A binder at this site has to grip an exposed β-sheet face that offers little to hold. Much of the surface is alanine, valine, serine and threonine, with asparagine, aspartate and arginine nearby, so covering its nonpolar patches also means accommodating polar groups that would otherwise contact water. The target was arginine deiminase from Cutibacterium, possibly just one domain of it.

Target sequence: MSGLDAFGLTHGPHGFQLPTQTVAVHVVDNPNNVTLVIDPSQGEQTYQFLTHRLASMGMTIAANGNNSLVFHGRGWTGAYTASADAAALTLRTGPVG

Starting minibinder, 68 residues: MDVEIPGYIFSKKGNLIALFFYKGNVYKLIYNLKSKDLKVFSLTGPADPEEAYRVAREVAEEIVEENQ

Backbone model:
Amino acid sequence: MSGLDAFGLTHGPHGFQLPTQTVAVHVVDNPNNVTLVIDPSQGEQTYQFLTHRLASMGMTIAANGNNSLVFHGRGWTGAYTASADAAALTLRTGPVG
Amino acid sequence: MDVEIPGYIFSKKGNLIALFFYKGNVYKLIYNLKSKDLKVFSLTGPADPEEAYRVAREVAEEIVEENQ
């Protein structure tokens, strides 16, 4: 398992983990909004990993289906979705309007 | 409109994929930017399919407009 810092990210929930072999295609690293775009070939594996591991990371799953997850915990809201041609993780925190 | 959009991505093949909250449910949309074809999936339970499609199209078009 690899923490978010393995992808060059400096923000996001502490202790959040992804599979060690995860290939990041693109990253966005803002204090209250972190995005990791993942090689679509890893979309199913990452979905299964998160489905099984999010609870151990302090997260609660609010929606699960179609290789997609919405979850929250530790002051963050997360969204993961995978389809044939894209896979992405977004983690958001902080005040919104 | 009571819509929250926790995440979205534009794929290299010209699709928008987004997750959104609407009236207590979570949905996934896949919107083709060229053909305007739209697919909608409910992740949290049954919903009015006609209303879900209308809302999803509005969500998709708003995301596209914000990213122009």
């Amino acid at each position: 398992m690899s923490g978010l810092d393995a992808f060059g990210l400096t923000h996001g929930p502490h202790g959040f983990q992804l599979p060690t072999q995860t290939v990041a295609v693109h990253v966005v690293d803002n204090p209250n909004n972190v995005t990791l775009v993942i090689d679509p070939s890893q979309g199913e594996q990452t979905y299964q990993f998160l489905t099984h591991r999010l609870a151990s990371m302090g997260m609660t799953i609010a929606a699960n289906g179609n290789n997609s997850l919405v979850f929250h915990g530790r002051g963050w809201t997360g969204a993961y979705t995978a389809s044939a041609d894209a896979a992405a993780l977004t983690l958001r925190t902080g005040p919104v309007g | 409109m009571d819509v929250e959009i926790p995440g979205y991505i534009f794929s290299k093949k010209g699709n928008l994929i987004a997750l959104f909250f609407y009236k207590g449910n979570v949905y996934k949309l896949i919107y083709n930017l060229k053909s305007k074809d739209l697919k909608v999936f409910s992740l949290t339970g049954p919903a009015d399919p006609e209303e879900a499609y209308r809302v999803a199209r509005e969500v998709a078009e708003e995301i596209v407009e914000e990213n122009q």

Nothing was measured, and all structures and binding effects here are computational predictions. Each candidate was made from, and compared with, the baseline, the best design up to that point. Mutations always refer to the binder.

## Candidate 1: I9V

Binder I9, on the first strand, lay against target V37, A86 and A88. Much tighter binding was computed for I9V, which became the baseline. Valine kept the same partners, so the contacts alone did not explain the gain; perhaps the shorter side chain let the sheets settle together more comfortably.

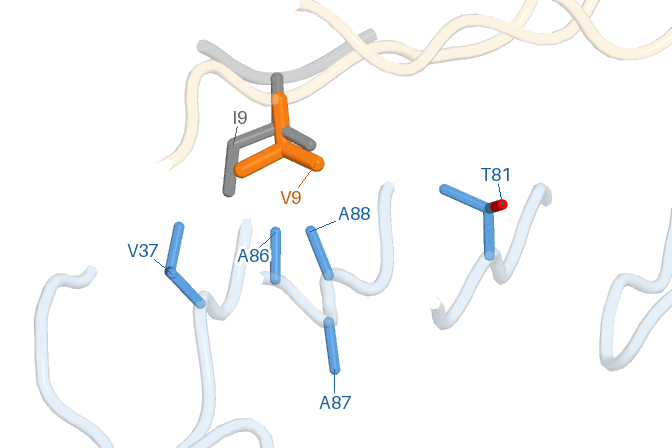
I9V beside target V37, A86 and A88, with the old side chain gray, the new one orange and target residues blue. In every panel, a dashed line is a polar contact in that particular model; the discussion ignores those that don't recur across predictions.

## Candidate 2: K13R

Binder K13, in a loop, rested on target D85. The prediction for K13R was essentially no change, and the baseline stood. Arginine touched the same aspartate, apparently gaining nothing from its guanidinium group.

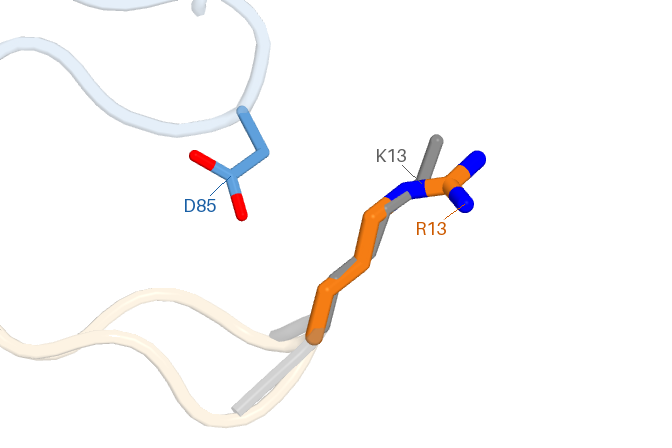
K13R next to target D85.

## Candidate 3: K13E

K13E reversed the charge of that lysine beside target D85. Predicted binding was about the same, and lysine stayed. Glutamate still lay against the aspartate, suggesting that charge pairing mattered little here.

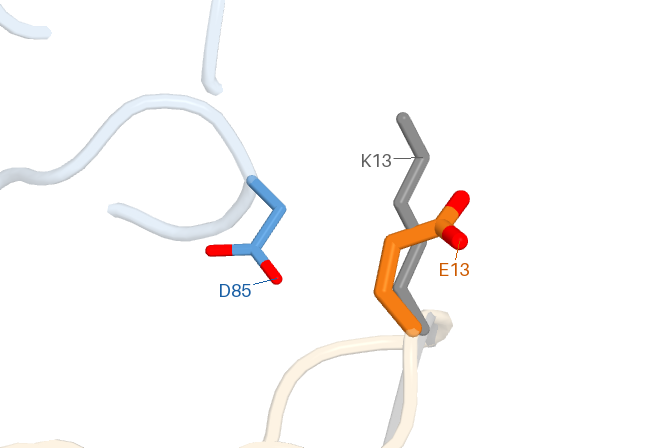
K13E next to target D85.

## Candidate 4: F41I

Binder F41, on the fourth strand, covered target N66. The binder bearing F41I was predicted to perform like the baseline and was not kept. Isoleucine only grazed the asparagine, while binder P6 gained contact with target V70 and binder L19 with target A79. Either these compensated or the ring had contributed little.

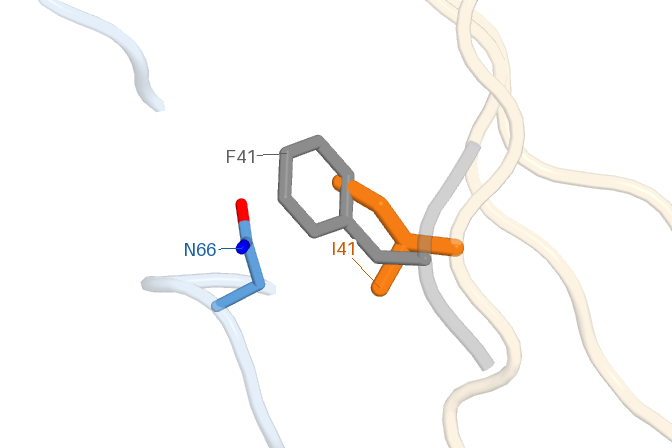
F41I beside target N66.

## Candidate 5: I17T, L19K, F41S

These mutations put polar side chains where binder I17 and L19, on the second strand, met target T81, and where F41 met target N66. The leucine also touched target S68 and V70. Computed binding was far weaker, and the candidate was dropped. No reliable pose emerged. Lost nonpolar packing or a buried lysine charge could have been responsible, but the effects were not separable.

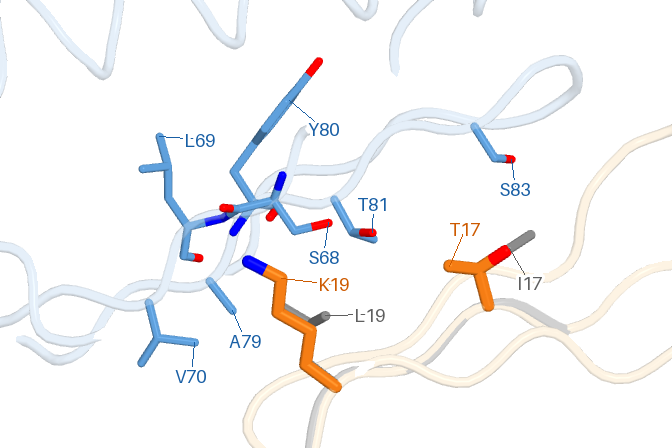
L19K and I17T, laid onto the earlier design's pose, near target S68, V70 and T81.

## Candidate 6: G7S, L19S, L43S

Serine replaced binder G7, which skimmed target A79 and T90; L19, over target S68, V70 and T81; and loop residue L43, against target G65. The prediction was a large loss, so the baseline held. The binder could not be placed with confidence. Trimming both leucines plausibly removed too much packing surface, although no mutation could be blamed individually.

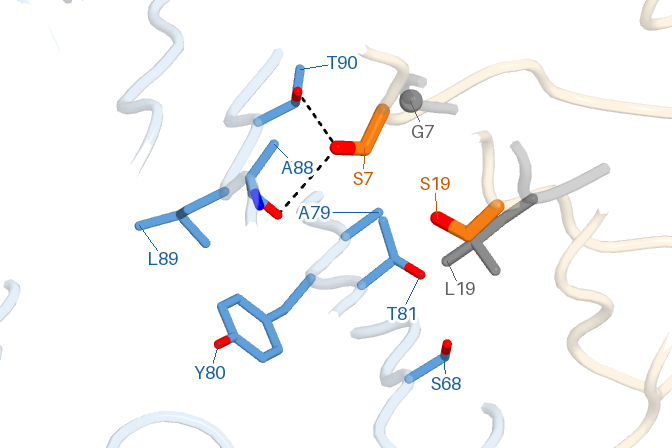
L19S and G7S near target S68, A79, T81 and T90.

## Candidate 7: G7I

G7I added a branched side chain to the first strand, where glycine had scarcely reached target A79 and T90. It came out better in the prediction and joined I9V in the baseline. Isoleucine spread across target A79, T81, A88, L89 and T90, while binder T44 lost contact with target A63. The likely benefit was filling empty space above small target residues with a side chain that also favors strands.

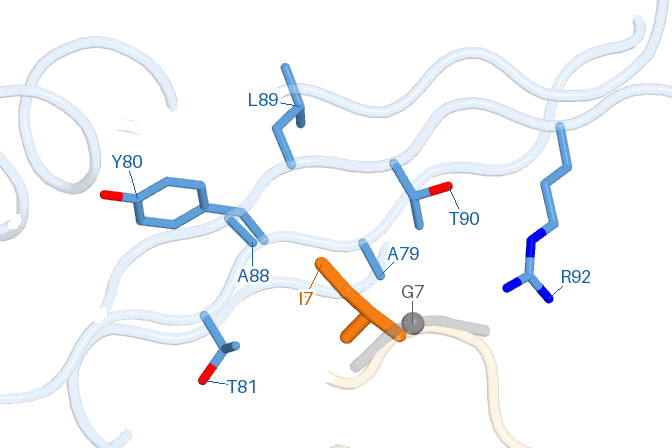
G7I among target A79, T81, A88, L89 and T90.

## Candidate 8: P6Y, L19N, N32D

Binder P6 touched target A79 and made a backbone hydrogen bond to target R92, L19 lay on target S68 and T81, and N32 had no persistent partner. With P6Y, L19N and N32D, the binder roughly matched the baseline in predicted binding and was not adopted.

Tyrosine kept the proline's contacts and added target V70 and T77. Binder N19 hydrogen-bonded to target T81 and the backbone of target Y80, while D32 stayed off the interface. Binder T44 regained target A63, but binder K28 lost its hydrogen bond to target T81. Gains and losses may have cancelled.

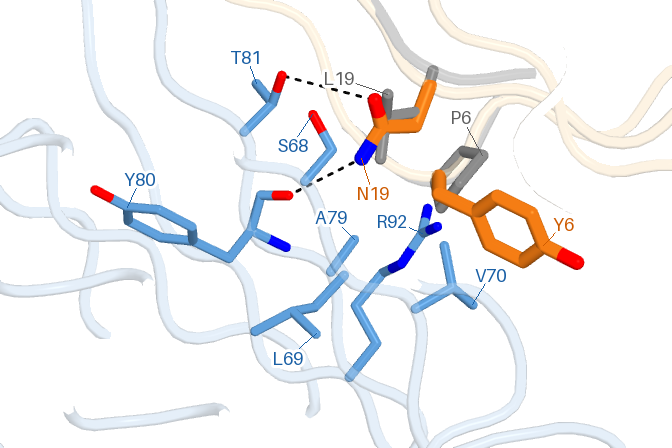
L19N and P6Y with target V70, A79, Y80, T81 and R92.

## Candidate 9: I17H, L19Y, F41T

Rings replaced binder I17, on target T81, and L19, on target S68 and T81, while threonine replaced F41 over target N66. Far weaker binding was computed, and none of the mutations was kept. There was no dependable pose to inspect, but crowding around target T81 is one possible cause.

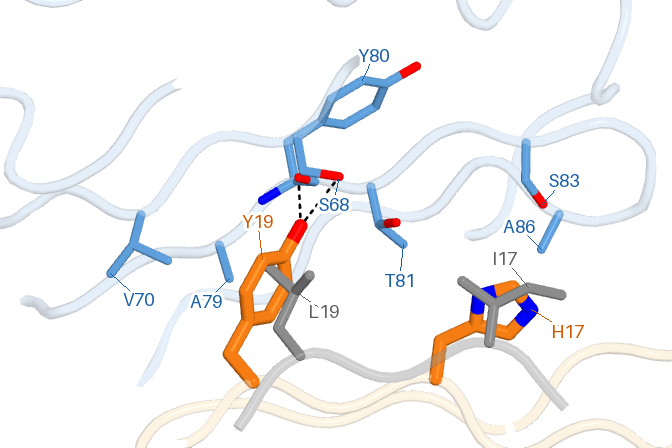
L19Y and I17H near target S68, V70, T81 and S83.

## Candidate 10: K13E

K13E returned on the baseline that now carried I7, with the lysine still against target D85. The predicted effect was again negligible, and lysine remained. Glutamate preserved the contact, reinforcing the impression that this loop position was indifferent to charge.

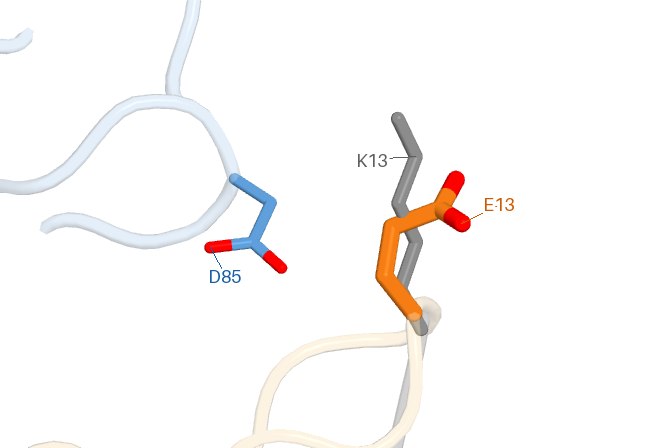
K13E alongside target D85.

## Candidate 11: I17R

I17R put a long, charged side chain where isoleucine had leaned on target T81. The predicted result was far worse, and the mutation was discarded. Arginine contacted and hydrogen-bonded to target S83 and formed a salt bridge with target D85, but gave up the threonine contact. Those attractive-looking bonds probably failed to repay the lost packing and the cost of stripping water from charged groups.

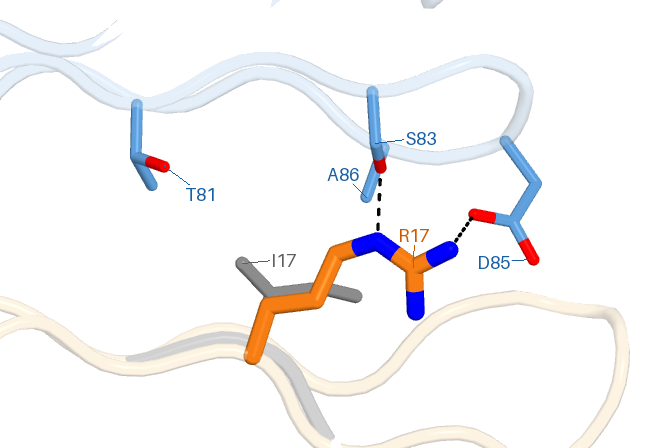
I17R with target T81, S83, D85 and A86.

## Candidate 12: S11K, N15Y, F21Y

Binder S11 and N15 both hydrogen-bonded to target D85, and F21 touched target V70. The binder bearing S11K, N15Y and F21Y fell far short of the baseline in the prediction and was set aside. Its pose was uncertain. Larger side chains may have disrupted the close bonding around the aspartate, though the added hydroxyl at binder position 21 could also have contributed.

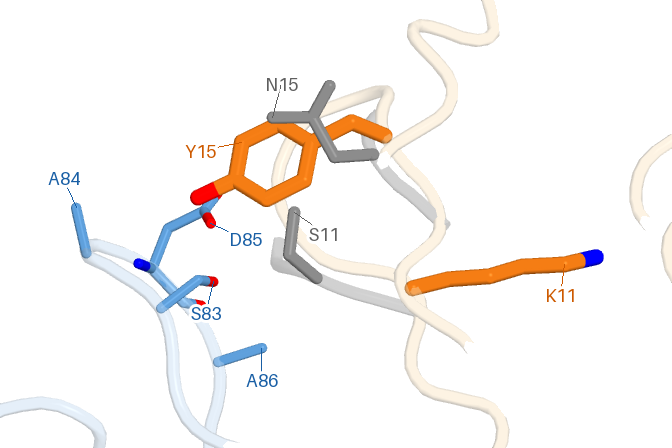
S11K and N15Y, laid onto the earlier design's pose, near target S83, D85 and A86.

## Candidate 13: V9W

V9W introduced an indole where valine met target V37, A86 and A88. Binding was computed to be much weaker, so valine stayed. Tryptophan touched target H26 and V37 but left both alanines, and binder I17 lost target T81. Since valine had also beaten isoleucine, the simplest reading was that this position had little room.

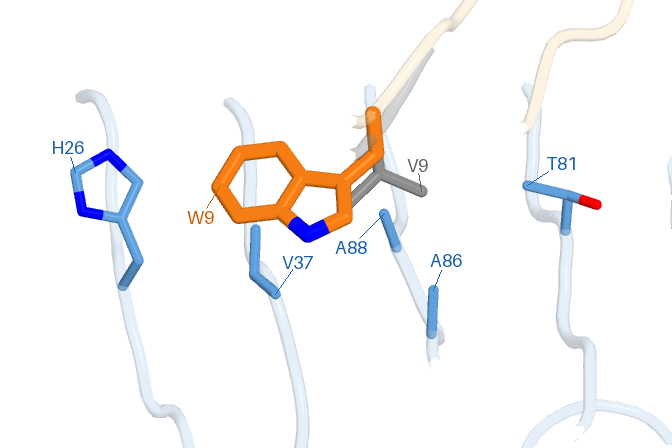
V9W among target H26, V37, T81, A86 and A88.

## Candidate 14: K28G

Binder K28, on the third strand, lay against target N66 and hydrogen-bonded to target N66, S68 and T81, as well as the backbone of target N66 and A82. For K28G the prediction was a large loss, leaving the baseline in place. No trustworthy pose remained. The lysine probably anchored the binder by bridging neighboring target segments, although glycine may also have loosened the binder's own strand.

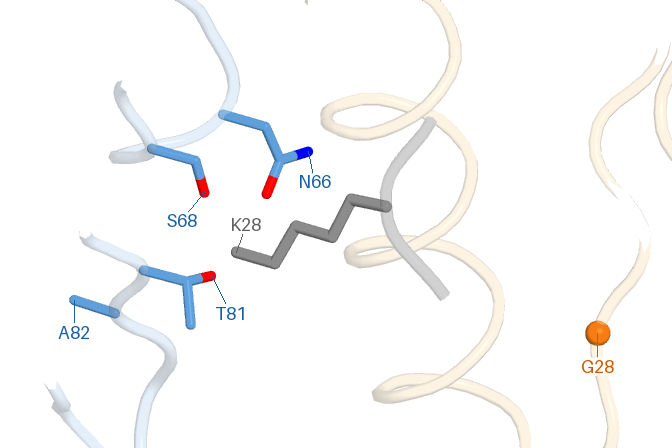
K28G with target N66, S68, T81 and A82.

## Candidate 15: P6Y, V26I, Y53E

Binder P6 contacted target A79 and R92, V26 touched target A63, and Y53, on the helix, had no lasting target contact. Together, P6Y, V26I and Y53E were predicted to bind better and entered the baseline.

Tyrosine traded target A79 for V70 and T77, retaining the backbone bond to target R92. Isoleucine reached both target A63 and V70, and E53 remained outside the interface. Binder L43 and T44 picked up target A63, while I7 lost target T81. Fuller coverage of the nonpolar patch may explain the gain, but no single mutation earned the credit; P6Y had also appeared in a neutral combination.

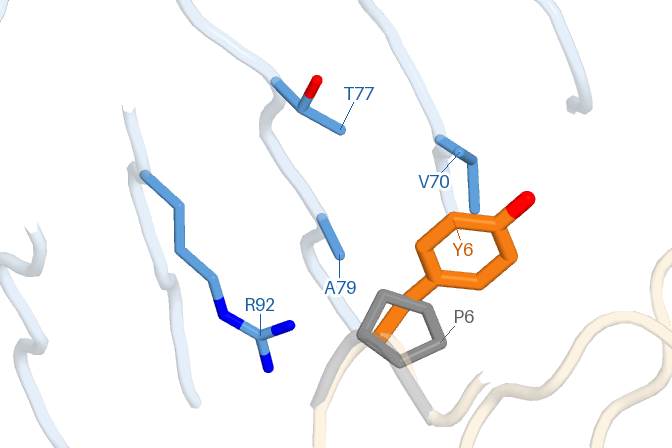
P6Y with target V70, T77, A79 and R92.

## Candidate 16: I5V

I5V shortened a first-strand residue that made a backbone hydrogen bond to target R92. No real difference was predicted, and isoleucine was retained. Valine made the same bond, as expected for a main-chain interaction.

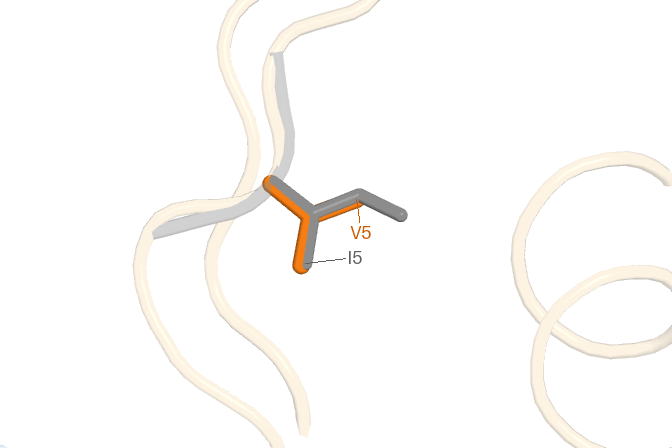
I5V, with no target residue close enough to be drawn.

## The resulting design

The best design was candidate 15, carrying P6Y, G7I, I9V, V26I and Y53E. Its interface was modelled with confidence, and its predicted binding was far better than that of the start.

Final sequence: MDVEIYIYVFSKKGNLIALFFYKGNIYKLIYNLKSKDLKVFSLTGPADPEEAERVAREVAEEIVEENQ

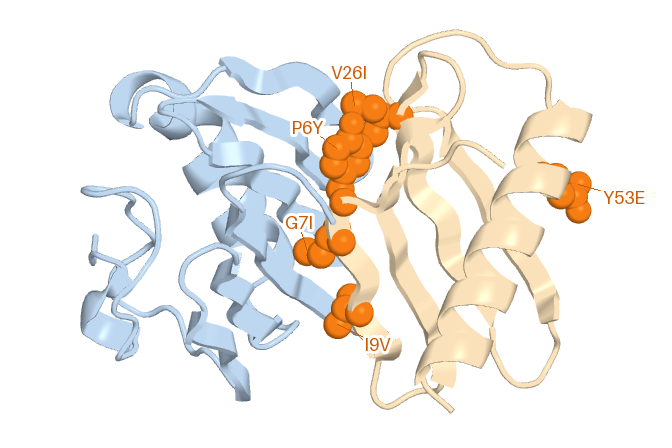
The final complex, with the target pale blue, the binder pale orange and side chains that differ from the start as orange spheres.

## What this target wants

The predictions favor a binder sheet with nonpolar side chains sized to the target's shallow surface. The clearest cases were isoleucine at binder position 7, over target A79 and A88 to T90, and a compact valine at position 9, against target A86 and A88. Binder Y6 and I26 around target V70 were favored as part of a combination.

Among polar contacts, the predictions favor keeping binder K28 by target N66, S68 and A82 and, less certainly, the short S11 and N15 at target D85. Binder I17 on target T81 is also worth preserving. Leucine served at position 19, although asparagine was tolerated in one combination, and positions 5, 13 and 41 accepted the single mutations tried.

The predictions argue against bulk at binder position 9, arginine at 17, removal of the lysine at 28, and replacing several nonpolar interface residues at once with polar ones.